The binder covers a surface of strands and loops on a fibrinogen C-terminal domain-containing protein from Ridgeia piscesae. Here exposed strand edges offer backbone hydrogen bonds, and aromatic side chains lie among charged ones.

Target sequence: MFIFLGNDYLHEITSQARYTLRVDLTAFNGTKRFAVYSTFAVADESAKYRLSVSGYHGTAGDSMRYTNGMVFSTKDRDNDHWSTVHCAVAHTGAWWFRLCSEAFLNGVYQHGVKPVATKGIHWIHFSGYHISLQKSEMKIRPT

Starting minibinder, 63 residues: MKIELLEKTKTVEVYKITSEDKDIYVIFRRSKDGKIPLVVLLSPSEDPGWVKMKIMDYEQFLQ

A model of the two together, with the target as the first chain:
Amino acid sequence: MFIFLGNDYLHEITSQARYTLRVDLTAFNGTKRFAVYSTFAVADESAKYRLSVSGYHGTAGDSMRYTNGMVFSTKDRDNDHWSTVHCAVAHTGAWWFRLCSEAFLNGVYQHGVKPVATKGIHWIHFSGYHISLQKSEMKIRPT
Amino acid sequence: MKIELLEKTKTVEVYKITSEDKDIYVIFRRSKDGKIPLVVLLSPSEDPGWVKMKIMDYEQFLQ
């Protein structure tokens, strides 16, 4: 079963119950790490889908801490904290960007070392900024 | 899985999503600037009790 959620629905479900976010990461050498956040919520449109993510435990390091509290940016909505760089355009993907991000899971798939620092997937506390990941997966459930 | 646009107005888009034997109707409400800024795909997980989540913008959804 696949469920596509419109722009307000994620806020609706995460405002009605506490949700846990789990992130599973696989490096190209086969190493697997994870991060779990006991709080995961997204605000509504009037708050630009601001992300709340906290209560970290795991083995990957807390690379989402830098992203916590940021609002959602897309290619046509530059809501990041970097006035001269449009992070979503530079990284080719929508995300809760700041200057730009320490965790970015919605990037272009790259095998190993990123050919351009902005093109790929990263989780800085696991594999640094310049090495993309083989696989990443985000999962949620009620806490 | 098939994604069909059923209706598009200045403020609303309606899609029909056909997956296996079921039709699901999704309504996106455009923001005041005419855009659909956030789309989320939820899908089954191999891990019991968890639901996979993929974050995307509207252009990624259309692909």

All structures and binding effects described here come from computation, not from measurement. Each mutant is made from the incumbent, the best design so far. Residues belong to the binder unless identified as the target's.

## Mutant 1: R29L and L38M

R29, in strand 3, forms a salt bridge with target D8, while L38, in strand 4, rests against target Y49 and F72. Both make backbone hydrogen bonds to target N7. Prediction suggests that R29L and L38M may render the binder far more potent than the starting design, and this mutant becomes the incumbent.

In a shifted pose, L29 meets target Y49, and M38 reaches target V42, Y49, F72 and W96. I55 and Q60 also gain hydrogen bonds to target loops. Leucine and the long, flexible methionine probably cover the aromatic patch better, though their contributions cannot be separated.

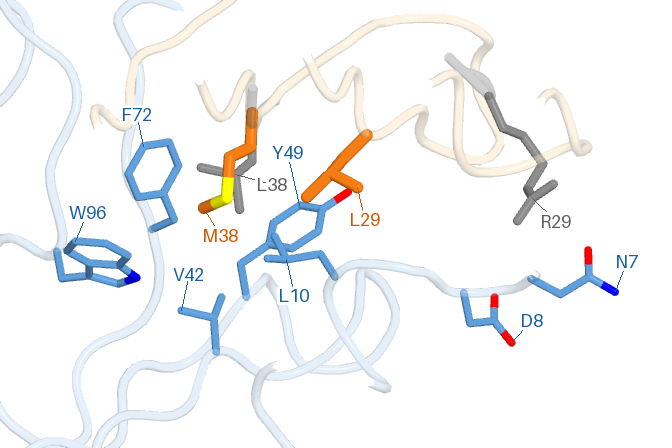
L38M and R29L, with old side chains gray, new ones orange and target residues blue, including D8, V42, Y49, F72 and W96. Each close-up shows one of several predicted models, with close polar atoms joined by dashes; the description keeps to bonds found in a majority of the models.

## Mutant 2: E7Q, R30K and D57S

E7, in strand 1, grazes target N7. In the loops, R30 brushes target Y49, and D57 lies against target T74 and A94. Built from the incumbent, this mutant is the stronger predicted binder, and all three changes are kept.

Q7 has no lasting partner, K30 skims target E45 and Y49, and S57 retains only target T74. These contacts do not explain the gain.

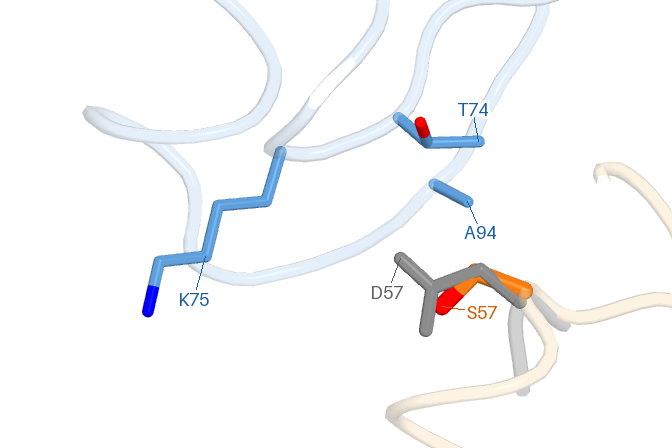
D57S beside target T74, K75 and A94.

## Mutant 3: K16A, D23S and L29K

K16, in strand 2, makes no regular contact. In strand 3, D23 grazes target F4 and L29 rests on target Y49. In silico, affinity declines sharply relative to the incumbent, which stays.

A16 and S23 have no stable partners, while K29 forms a salt bridge with target D8. The pose shifts, and M38 loses target V42. The rearrangement may cost more than the bridge repays, but no single change can be blamed.

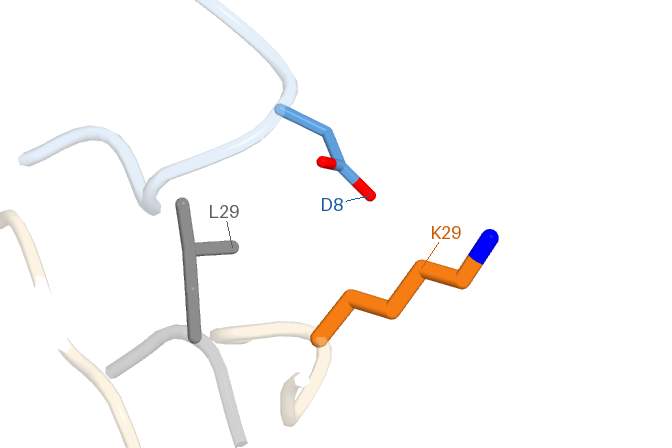
L29K near target D8, with the old binder laid onto the new pose.

## Mutant 4: K30I, K32L and Q60L

Loop residues K30 and K32 only skim the surface around target E45. Q60, in the helix, sits against target G93 and hydrogen-bonds to target N106 and the backbone of target A94. Modeling suggests that the binder loses affinity, so the changes are dropped.

I30 and L32 remain peripheral, L60 disengages, and S57 loses target T74. The likeliest cause is that leucine cannot replace the hydrogen bonds of glutamine's amide.

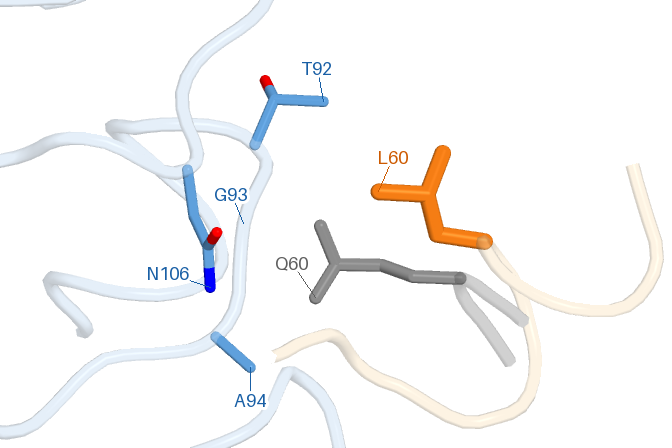
Q60L beside target T92, G93, A94 and N106.

## Mutant 5: P44A and E59Y

Loop residue P44 has no consistent partner, and helical E59 forms a salt bridge with target K75. The two changes are predicted to leave the binder about as potent as the incumbent and are not adopted.

A44 meets target F2, while Y59 lies against target K75 and D76, hydrogen-bonding to the latter. These contacts may offset the lost bridge.

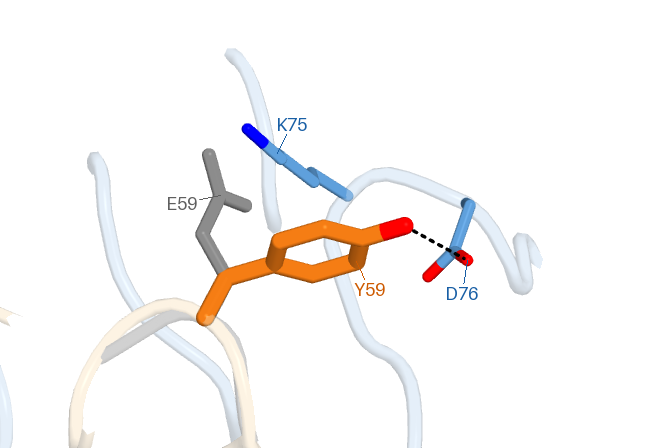
E59Y beside target K75 and D76.

## Mutant 6: S31D and M53I

Loop residue S31 touches target E45 and hydrogen-bonds to target R77. M53, in strand 5, contacts target F40, M138 and I140 and pairs with the backbone of target M138. The resulting mutant is computed to be the stronger binder and replaces the incumbent.

D31 forms a salt bridge with target R77 as D33 loses its own, and sits near the like charge of target E45. I53 keeps the backbone pairing and contacts target M138, K139 and I140. The relocated bridge may help, as may the strand preference of β-branched isoleucine.

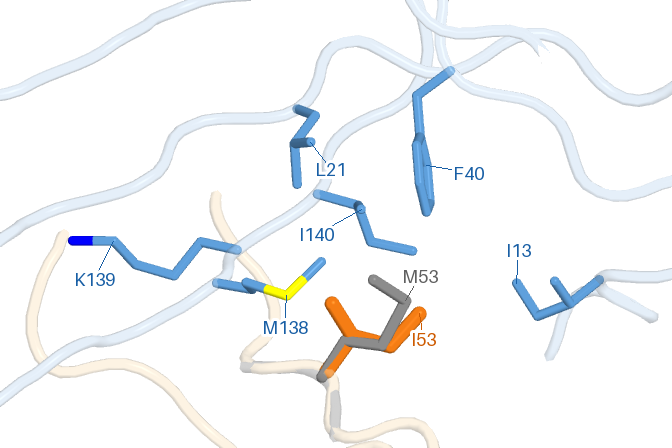
M53I among target residues including F40, M138, K139 and I140.

## Mutant 7: M38G, W50E and E59D

M38 occupies the aromatic patch, and E59 pairs with target K75. Loop residue W50 spreads across target T20, R22, K139, I140 and R141. Computed affinity falls far below the incumbent's, and the mutant is discarded.

The pose shifts, with G38 merely grazing target F72 and E50 retaining only target K139. D59 keeps the bridge but approaches negatively charged target D76. Removing two large side chains probably sacrifices much of the buried surface.

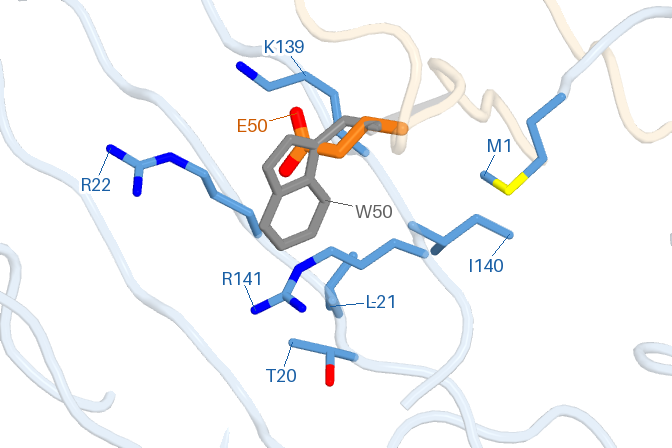
W50E near target residues including T20, R22, K139, I140 and R141.

## Mutant 8: D31N and M38E

D31 pairs with target R77, and M38 nestles among target V42, Y49, F72 and W96. With these changes, modeling suggests a large loss of affinity, so the incumbent stands.

In a shifted pose, N31 only brushes target D76, E38 finds no stable partner, and L29 and P37 leave target Y49. Burying a carboxylate among nonpolar groups is costly, and losing the salt bridge probably compounds the problem.

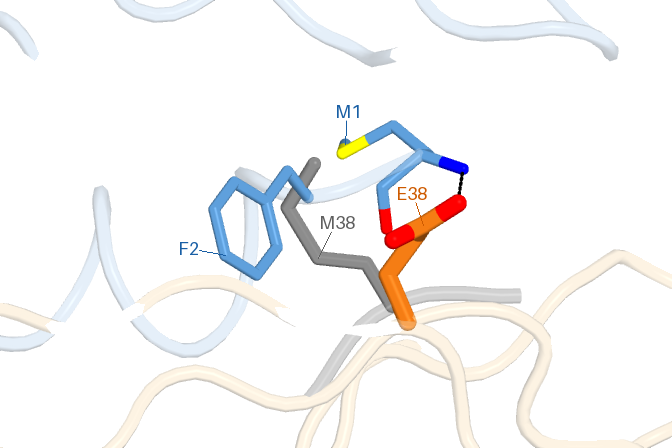
M38E with target M1 and F2, the old binder laid onto the new pose.

## Mutant 9: L6E, L29K and E59R

L6, in strand 1, has no lasting contact, L29 rests on target Y49, and E59 pairs with target K75. By prediction, these changes may leave the binder about equally potent. The incumbent is retained.

E6 stays unengaged, and R59 bridges to target D76 instead. K29 keeps target Y49 and hydrogen-bonds to the backbone of target I13. Lysine can therefore fit here, suggesting that the loss in mutant 3 depends on its other changes or its different parent.

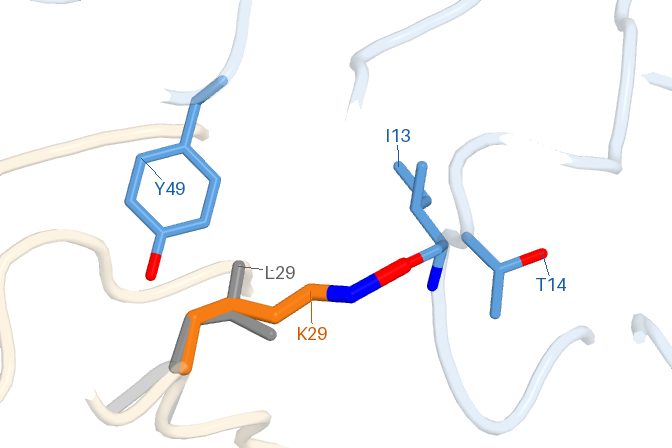
L29K beside target I13, T14 and Y49.

## Mutant 10: K16H and D23N

Neither K16 nor D23, both strand residues, steadily touches the target in the incumbent. The mutant built from it is predicted to be neither stronger nor weaker and is set aside.

H16 and N23 also stay clear, which probably explains the tolerance. New contacts from L42 to target Y9 and V51 to target I3 bring no evident benefit.

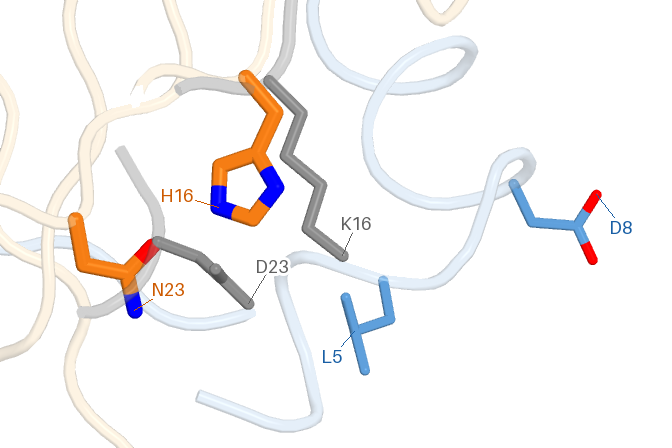
D23N and K16H with target L5 and D8.

## Mutant 11: K30R and V40I

K30 skims target E45 and Y49, while V40, in strand 4, has no regular partner. In silico, affinity is on par with the incumbent, which remains.

R30 skims the same residues, I40 grazes target I13, and M38 loses target W96. Both changes conserve chemistry at marginal positions, which plausibly limits their effect.

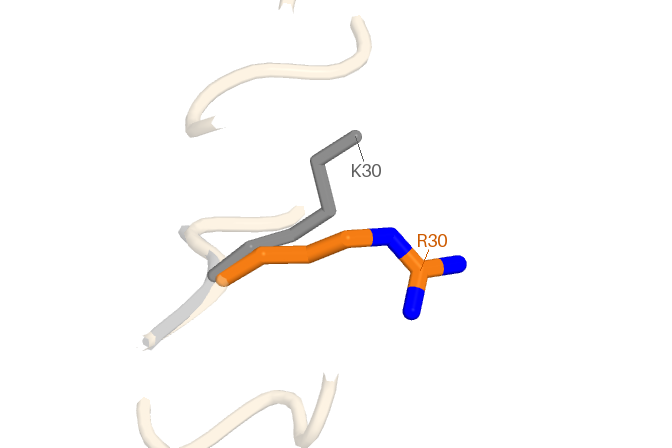
K30R, with no target residue close enough to be drawn.

## Mutant 12: K35E, G49D and I55E

In the loops, K35 lacks a stable partner and G49 brushes target I140 and R141. I55, in strand 5, lies against target F72 and W96 and makes a backbone hydrogen bond to target N106. Modeling suggests that the binder loses much of its affinity, and the changes are rejected.

No reliable pose emerges, so new contacts cannot be assigned. A charge facing the aromatic patch is a plausible cause, though replacing flexible glycine could also strain its loop.

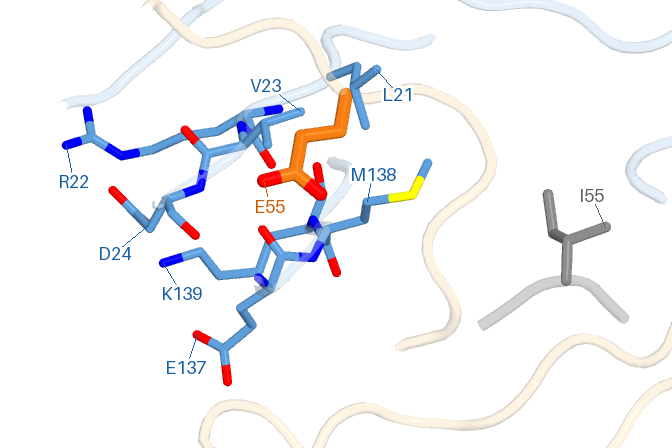
I55E laid onto the earlier design's pose, with target residues including R22, D24, E137 and K139.

## Mutant 13: S45R and M56P

Loop residue S45 grazes target K139, and M56, in strand 5, lightly touches target F72, A94 and N106. These changes are expected to render the binder far less potent, so the incumbent holds.

The binder docks differently, with R45 unengaged and P56 meeting target G6 and making a backbone hydrogen bond to target N106. Proline restricts the backbone and lacks an amide hydrogen, so it may distort this interface strand.

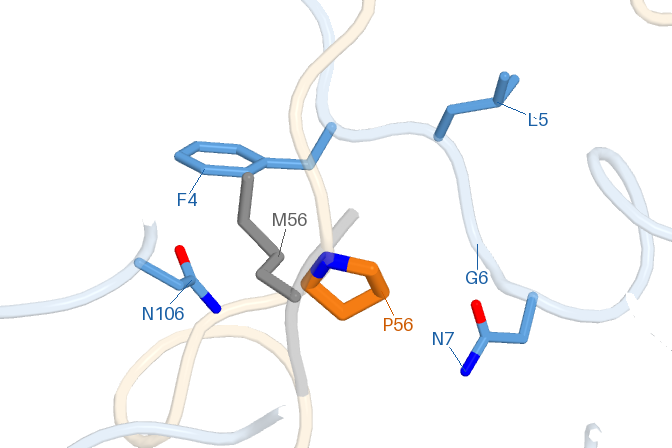
M56P near target residues including G6 and N106.

## Mutant 14: Q7E, Y25R and V51E

Q7 is unengaged, and Y25, in strand 3, rests on target L5. V51, in strand 5, pairs backbone to backbone with target I140. Made from the incumbent, the mutant is modeled as neither stronger nor weaker and is not carried forward.

E7 meets target Y9, and R25 hydrogen-bonds to target N7 and the backbone of target L5. E51 preserves the pairing, probably because that bond does not involve the side chain.

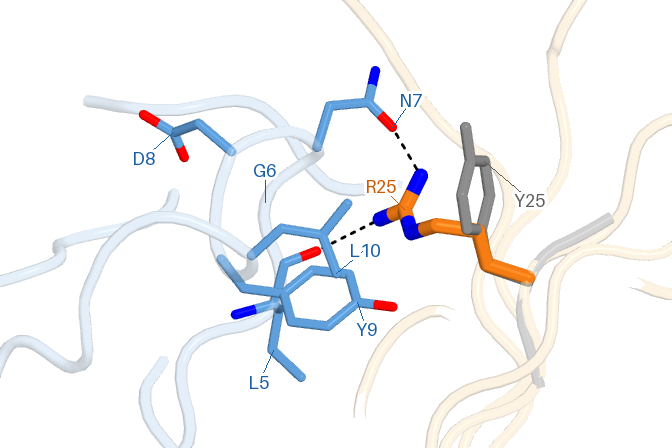
Y25R beside target residues L5 through L10.

## Mutant 15: W50P and V51L

W50 covers target T20, R22 and K139 through R141, next to the backbone bond from V51 to target I140. In silico, affinity drops steeply relative to the incumbent, and both changes are discarded.

The binder cannot be placed with confidence. Since position 51 accepts even glutamate, W50P is the likelier cause: it removes a broad ring and may disturb the adjoining strand pairing.

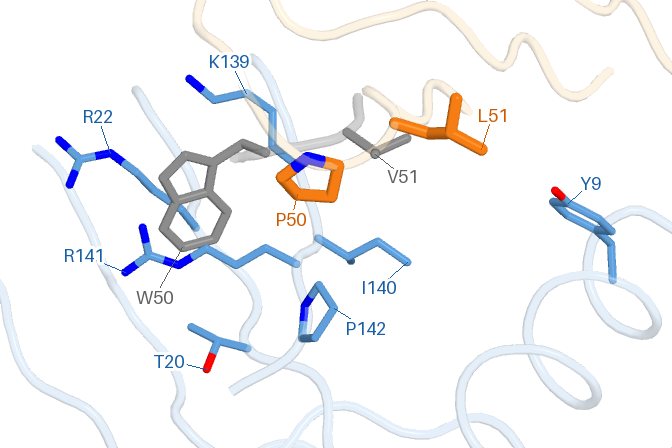
W50P and V51L with target residues including T20, R22, K139, I140 and R141.

## Mutant 16: V14I and P37V

V14, in strand 2, has no lasting contact, while loop residue P37 lies against target Y49 and R77. Modeling suggests that the binder retains its affinity, leaving the incumbent in place.

I14 reaches target L10, and V37 keeps both of proline's partners, so a compact nonpolar side chain seems sufficient at 37. Elsewhere, K35 gains a salt bridge with target D76 and M38 loses target W96.

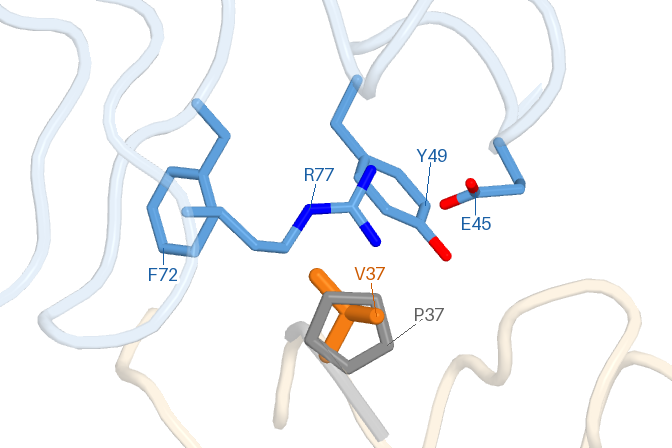
P37V beside target E45, Y49, F72 and R77.

## Mutant 17: Y25F, L29M and V51Y

Y25 touches target L5, L29 touches target Y49, and V51 pairs with target I140. The changes are predicted to leave the binder roughly as potent as the incumbent and are not kept.

F25 moves to target F4, M29 contacts target T14 and Y49, and Y51 maintains the backbone bond. Each replacement appears to serve much the same role as its predecessor.

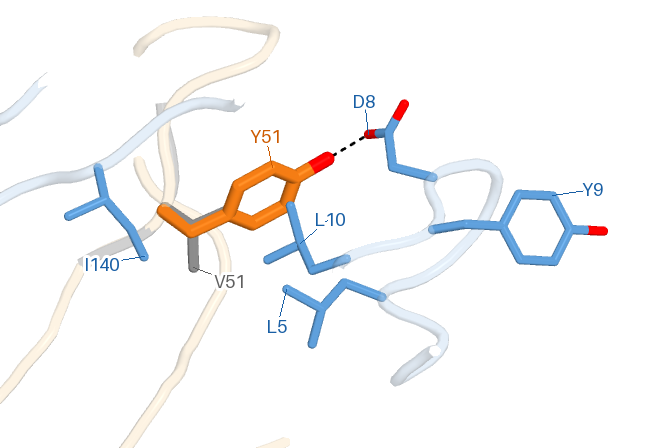
V51Y near target residues including L5, Y9 and I140.

## What the target favors

Mutant 6 is the best design overall, carrying E7Q, R29L, R30K, S31D, L38M, M53I and D57S. Its interface is confidently modeled, and its predicted binding is far better than the starting design's.

Final sequence: MKIELLQKTKTVEVYKITSEDKDIYVIFLKDKDGKIPMVVLLSPSEDPGWVKIKIMSYEQFLQ

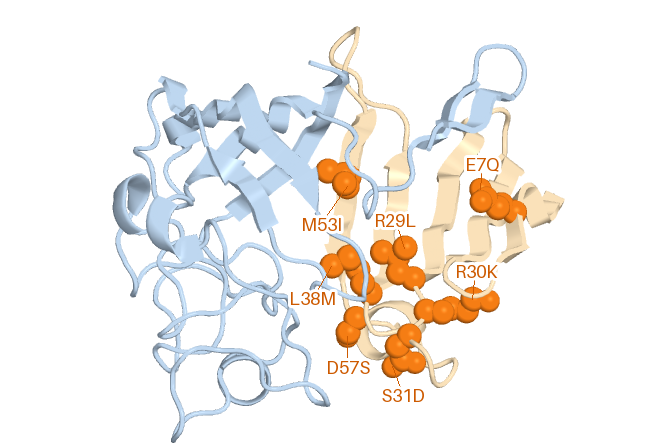
The final complex, with the target pale blue, the binder pale orange and side chains that differ from the start as orange spheres.

The predictions favor nonpolar side chains at 29, 37, 38 and 55 over target V42, Y49, F72 and W96, and a broad tryptophan at 50 across target T20, R22 and K139 through R141. Positions 51 and 53 pair with the backbone of target I140 and M138. Isoleucine suits 53, whereas 51 accepts varied side chains, as do 25 and 59. Around this core, the favored polar groups are an aspartate at 31 facing target R77 and a glutamine at 60 bonding to target A94 and N106.

Because the changes come in groups, these assignments remain inferences. On that basis, the predictions argue against acidic residues at 38 or 55, stripping the large side chains from 38 or 50, removing the amide at 60, and placing proline at 50 or 56.